Student: The target is the non-specific DNA-binding protein from Actinomycetes.

Target sequence: MQASETLAANLQAVLVDLIELHVQGKQAHWNIVGKNFRDLQLQLDEVIADAREFSDTIAERMRALHAVPDGRTATVAASTSLPAFPSGLVDTGKAVDLVVERLDATAATARRVHDDVDAEDPTSADLLHAIIEKIEQYSWMVGAENMSA

Starting binder: GLADYLGIMAFFGMMNEKLLQKVEDSDRSEEEKARTKAELIKRYIIRADKQFDNFIMEEKHNAKRAKALGLAQ

Modelled complex:
Amino acid sequence: MQASETLAANLQAVLVDLIELHVQGKQAHWNIVGKNFRDLQLQLDEVIADAREFSDTIAERMRALHAVPDGRTATVAASTSLPAFPSGLVDTGKAVDLVVERLDATAATARRVHDDVDAEDPTSADLLHAIIEKIEQYSWMVGAENMSA
Amino acid sequence: GLADYLGIMAFFGMMNEKLLQKVEDSDRSEEEKARTKAELIKRYIIRADKQFDNFIMEEKHNAKRAKALGLAQ
Repeated sequence: MQASETLAANLQAVLVDLIELHVQGKQAHWNIVGKNFRDLQLQLDEVIADAREFSDTIAERMRALHAVPDGRTATVAASTSLPAFPSGLVDTGKAVDLVVERLDATAATARRVHDDVDAEDPTSADLLHAIIEKIEQYSWMVGAENMSA
Repeated sequence: GLADYLGIMAFFGMMNEKLLQKVEDSDRSEEEKARTKAELIKRYIIRADKQFDNFIMEEKHNAKRAKALGLAQ
């Protein structure tokens, strides 16, 4: 099976957001200060690991469909839906809000392209289901656990 | 499937109850406890709505695959 231009573009949109989520998760992990920062760092390690693994899964699916994944930093910076992450140290409360927003943006991209992806390639849609479910669970857990801390 | 959805919702419900109790047991003021618990409940409702949407999306996908398989026979 060969991906249409639309399928390739939709998977690419998810790919770039997952790559950016991984990078911004690392940026947050290094620069959190304040109450309960170690608990948030541990949650971020899980987010970062899954963002990396999901990005690899999407890129490999694109190759199986004879599409060409583009994970170059210039491409990711130009096309990601994630807002820019602030420079410098970030207190735990602000870091939680920033991370939740970026998790939600990543899931929103996957939801936006889901129906078109499912219409052409149900296997790719199965990958999107797993991504949406896990990313939205992280978004809730990060917010809820740190709010109740 | 339905069983997976119900299991996931049971987990989130149990976790939300534990977090609500943690806030109640904290040394926050009563006003802050009430505000934090209200926000946790609001976020749980949003989480439940998103999880239902995920369940519906997966059920539509599964129905489409089952129909396509039947058409191949």

All structures and effects here come from comparing computed predictions, not from measurements.

What does F12L/M57Y/H61F/K64Q do to the binder?

Tutor: The binder's Phe12 rests on target Gln137 and Trp140, and its Met57 on His114, His129 and Ile132. Its His61 hydrogen-bonds to target Asp118 and Asp126, while its Lys64 pairs with Asp118. The variant is predicted to bind far more weakly, with no reliable pose. Lost polar contacts may contribute, but the swaps' effects can't be separated.

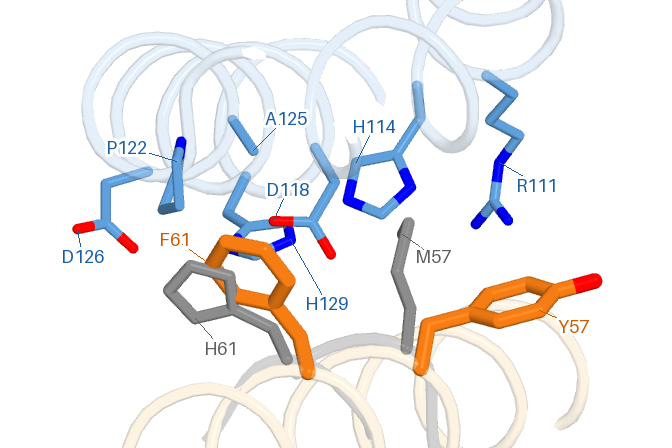
H61F and M57Y overlaid on the starting pose, with old side chains gray, new ones orange and target residues, including His114, Asp118 and His129, blue. Each close-up shows one of several predicted models, with close polar atoms joined by dashes; some don't hold up in repeat predictions, and the text doesn't count them.

Student: What about E58P?

Tutor: Binder Glu58, in helix 2, only grazes target His129. Predicted binding falls sharply, and no convincing complex forms. Proline lacks the backbone NH that a helix needs, so it probably distorts helix 2.

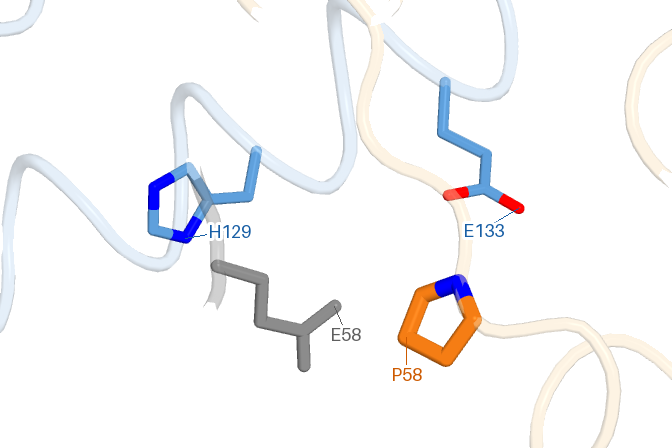
E58P overlaid on the starting pose near target His129 and Glu133.

Student: And M57Y alone?

Tutor: The methionine lies against target His114, His129 and Ile132. This swap by itself is predicted to diminish binding greatly, leaving the pose uncertain. A rigid ring may not fit where flexible methionine does.

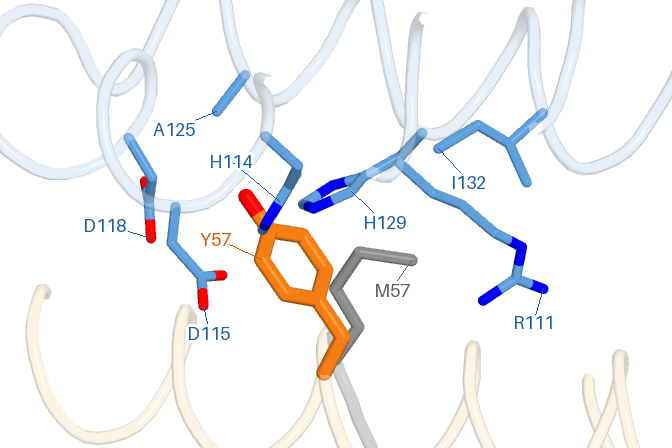
M57Y overlaid on the starting pose beside target His114, His129 and Ile132.

Student: How does E39P/R43Y/R47P/D53A fare?

Tutor: Binder Glu39 and Arg43 touch target Met147. Its Arg47 forms a salt bridge with target Glu136 and leans on Trp140, while its Asp53 skims Arg111. Much weaker binding is predicted, without a dependable pose. The prolines in helix 2 are plausible culprits, though neither is isolated.

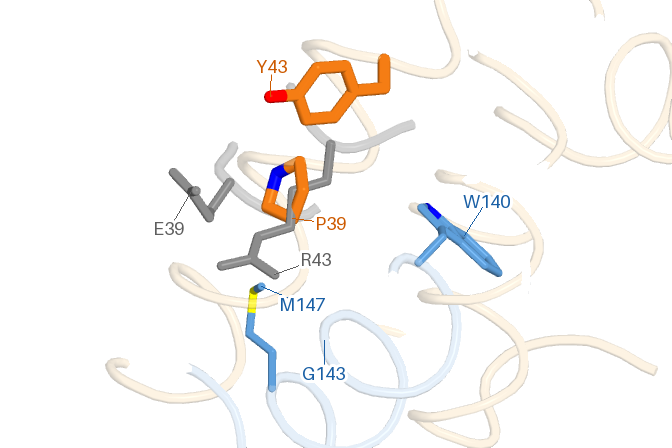
R43Y and E39P overlaid on the starting pose near target Trp140 and Met147.

Student: What happens with E39I?

Tutor: The glutamate sits against target Met147. The variant is predicted to bind more weakly. Isoleucine keeps that contact, but binder Thr36 loses its own with Met147, perhaps because the branched side chain shifts the local packing.

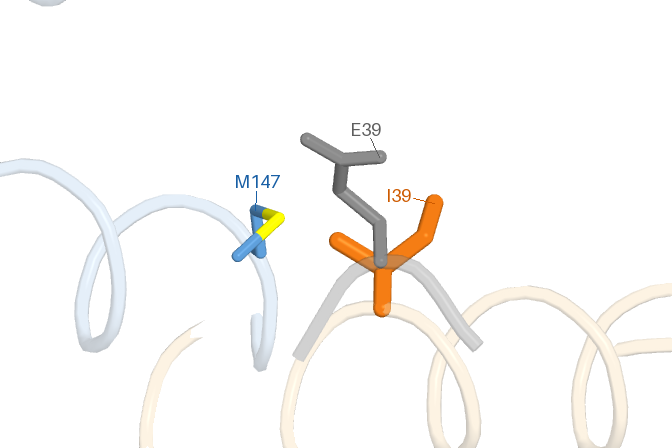
E39I beside target Met147.

Student: And L19S?

Tutor: Binder Leu19, in helix 1, covers target Ala144, Glu145 and Ser148. Serine is predicted to diminish binding severely, and the binder has no settled placement. It is probably too small and polar to cover this patch.

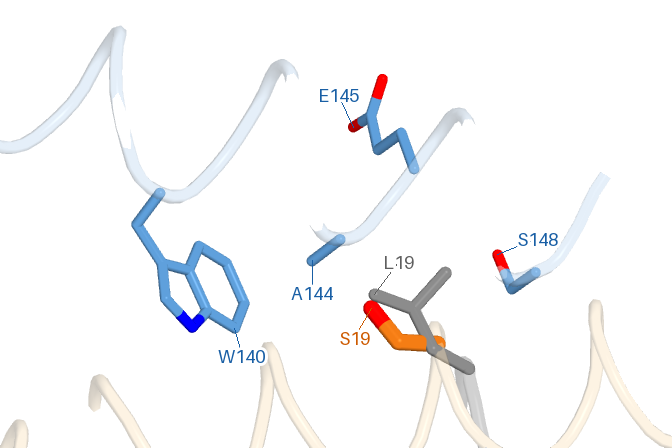
L19S overlaid on the starting pose near target Ala144, Glu145 and Ser148.

Student: What about L19W?

Tutor: It replaces the same leucine on the same patch, and the variant is predicted to bind far more tightly. Tryptophan keeps those contacts, reaches target Trp140 and Met141, and hydrogen-bonds to Glu145. Its broad ring likely buries more nonpolar surface. This becomes the template, the design that receives further swaps.

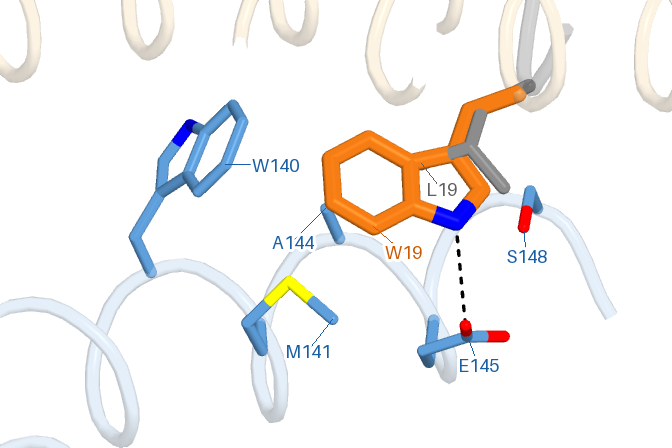
L19W with target Trp140, Met141, Ala144, Glu145 and Ser148.

Student: What does F12A do?

Tutor: The phenylalanine contacts target Gln137 and Trp140. Predicted binding is essentially unchanged, so the template stays. Alanine still touches Trp140, and binder Phe11 gains target Met141, although binder Arg43 and Arg47 lose hydrogen bonds to the target's backbone. The ring seems dispensable.

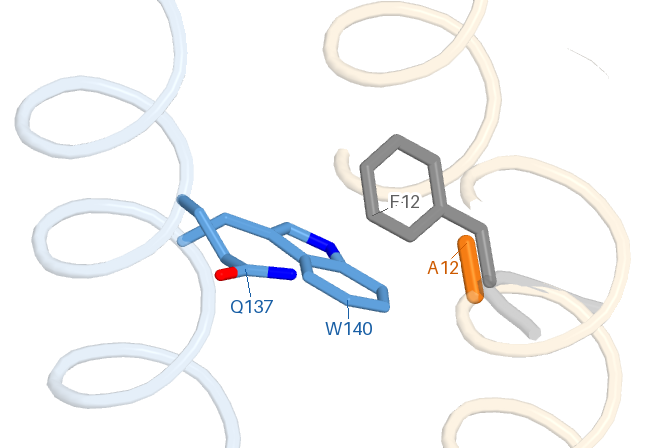
F12A beside target Gln137 and Trp140.

Student: And M15F?

Tutor: Binder Met15, in helix 1, lies against target Trp140 and Met141. The swap is predicted to diminish binding. Phenylalanine has the same partners, so the contacts don't explain the loss.

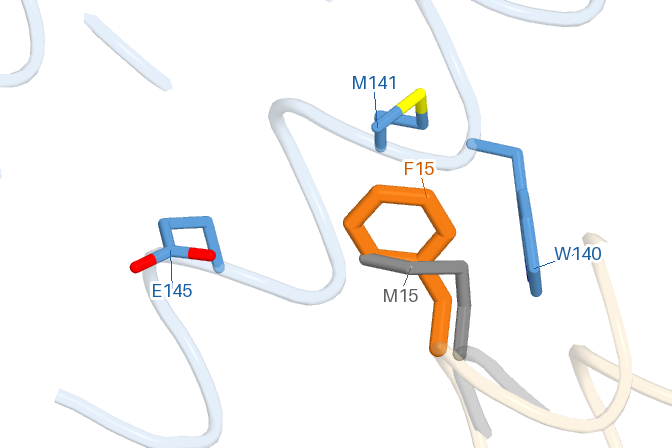
M15F near target Trp140 and Met141.

Student: How about E39G/L40F/R47K/N54Y?

Tutor: Binder Glu39 and Leu40 meet target Met147, with Leu40 also on Ala144. Its Arg47 engages target Glu136 and Trp140, and its Asn54 hydrogen-bonds to Arg111, Glu133 and Glu136. This variant is predicted to bind much more weakly and has no trustworthy pose. Glycine may loosen the helix and the rings may crowd the interface, but no single swap can be blamed.

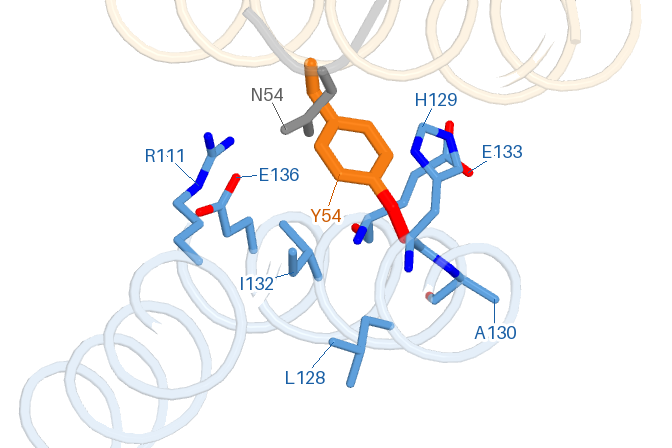
N54Y among target Arg111, Glu133 and Glu136.

Student: What happens with R43Q?

Tutor: The arginine hydrogen-bonds to the backbone of target Ser139 and Trp140 and touches Gly143 and Met147. Glutamine is predicted to boost binding, and it joins the template. It retains only Met147, but binder Ile8, Phe12 and Tyr44 gain target Glu133, Met141 and Trp140, respectively. A shorter side chain may let the helices settle differently, although binder Met15 and Arg47 give up some contacts.

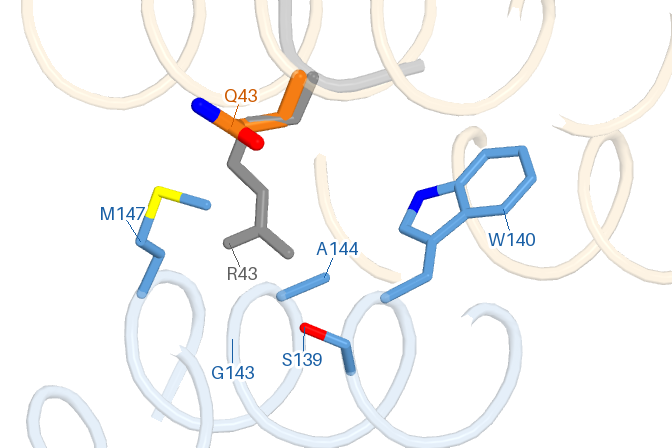
R43Q with target Ser139, Trp140 and Met147.

Student: And F12A/W19F/R47Y/E58I?

Tutor: Binder Phe12 and Trp19 both touch target Trp140 and Met141. Its Arg47 now pairs with target Asp104 and contacts Ser139 and Trp140, while its Glu58 sits near the like-charged Glu133. The variant is predicted to bind more tightly and becomes the template.

Binder Ala12 still meets target Trp140, and Phe19 keeps the tryptophan's packing partners without its hydrogen bond. Binder Tyr47 lies on target Glu136, Gln137 and Trp140, and Ile58 on target His129. Aromatic packing and relief of charge repulsion could both help, but the credit belongs to the set.

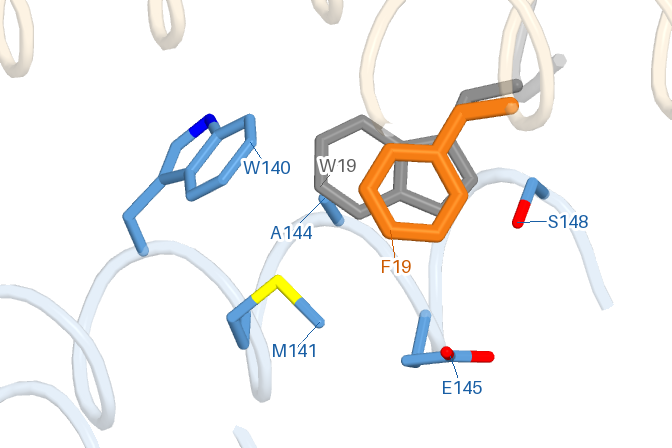
W19F against target Trp140, Met141 and Glu145.

Student: What does L40W/Y47T/N54E/R65T do?

Tutor: Binder Leu40 touches target Ala144 and Met147, and Tyr47 the patch around target Trp140. Binder Asn54 hydrogen-bonds to target Arg111 and Glu136, while Arg65 engages target Pro122, Thr123 and Asp126. Predicted binding drops steeply, and the pose is unresolved. Placing glutamate near Glu136 and removing the salt bridge to Asp126 are among the possible causes.

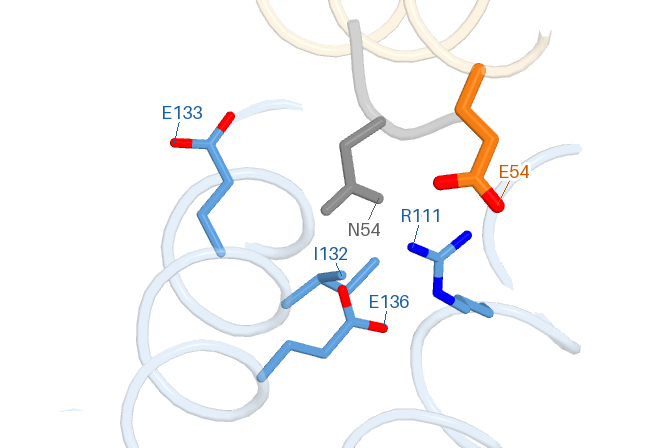
N54E overlaid on the template's pose near target Arg111 and Glu136.

Student: What about Y47G?

Tutor: The tyrosine covers target Glu136, Gln137 and Trp140. With glycine, the binder is predicted to bind more weakly. Position 47 makes no lasting contact, and binder Asn54 loses its hydrogen bonds, despite gains elsewhere. Both the missing ring and a more flexible helix could matter.

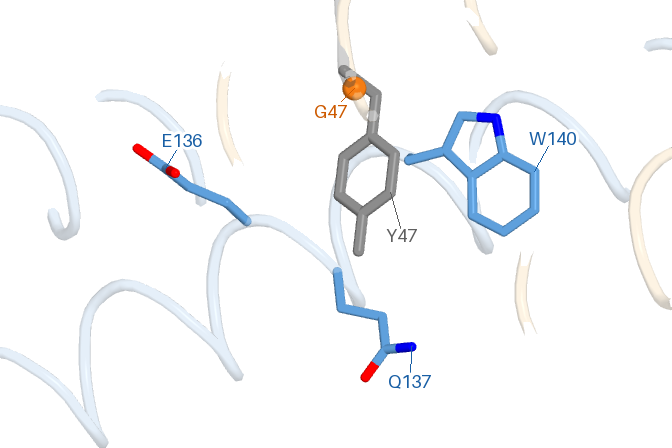
Y47G beside target Glu136, Gln137 and Trp140.

Student: How does F19I/Q43N/Y44F/I58F fare?

Tutor: Binder Phe19 spans the target patch from Trp140 to Ser148, while its Gln43, Tyr44 and Ile58 touch target Met147, Trp140 and His129, respectively. Together the swaps are predicted to diminish binding. Binder Ile19 reaches only target Ala144, and Asn43 makes just glancing contact, whereas both new phenylalanines keep their positions' partners. Reduced coverage is a likely reason, though no swap is isolated.

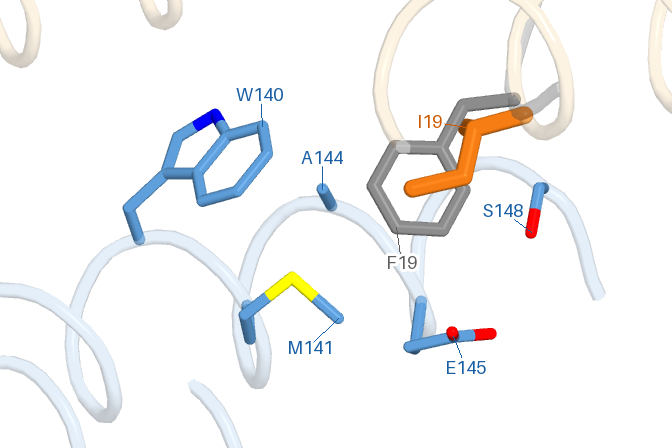
F19I with target Trp140, Ala144 and Ser148.

Student: And K22T?

Tutor: Binder Lys22, in helix 1, touches target Ser148. Predicted binding stays about level, and the template keeps lysine. Threonine preserves that contact, which may be enough, even though binder Lys50 loses its salt bridge to target Asp104.

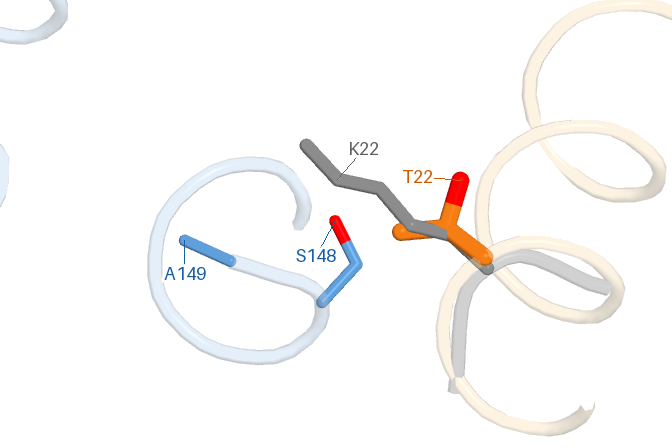
K22T near target Ser148 and Ala149.

Student: Which design is best overall?

Tutor: The template carrying F12A/L19F/R43Q/R47Y/E58I relative to the start. It is predicted to bind far more tightly than the starting binder, with a confidently modelled interface.

Its sequence: GLADYLGIMAFAGMMNEKFLQKVEDSDRSEEEKARTKAELIKQYIIYADKQFDNFIMIEKHNAKRAKALGLAQ

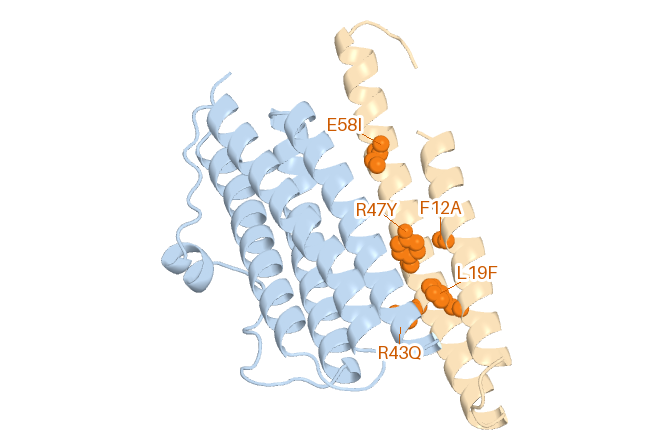
The whole final complex, with the target pale blue, the binder pale orange and side chains that differ from the start as orange spheres.

Student: So what does this target want from a binder?

Tutor: The predictions favor broad coverage of the target helix running through Trp140, Met141, Ala144 and Met147. On the binder, that means a large aromatic at 19, methionine over phenylalanine at 15 and glutamine over arginine at 43, supported by Leu40, Tyr44 and Tyr47. Positions 12 and 22 tolerate smaller residues.

Farther along helix 2, the favored binder places flexible Met57 on target His114 and nonpolar Ile58 on His129. Its Asn54 hydrogen-bonds to target Arg111 and Glu136, while its His61, Lys64 and Arg65 complement the target's acidic Asp118 and Asp126, although these polar positions are only changed in groups.

The predictions argue against proline in helix 2, serine at 19, isoleucine at 39, glycine at 47 and tyrosine at 57.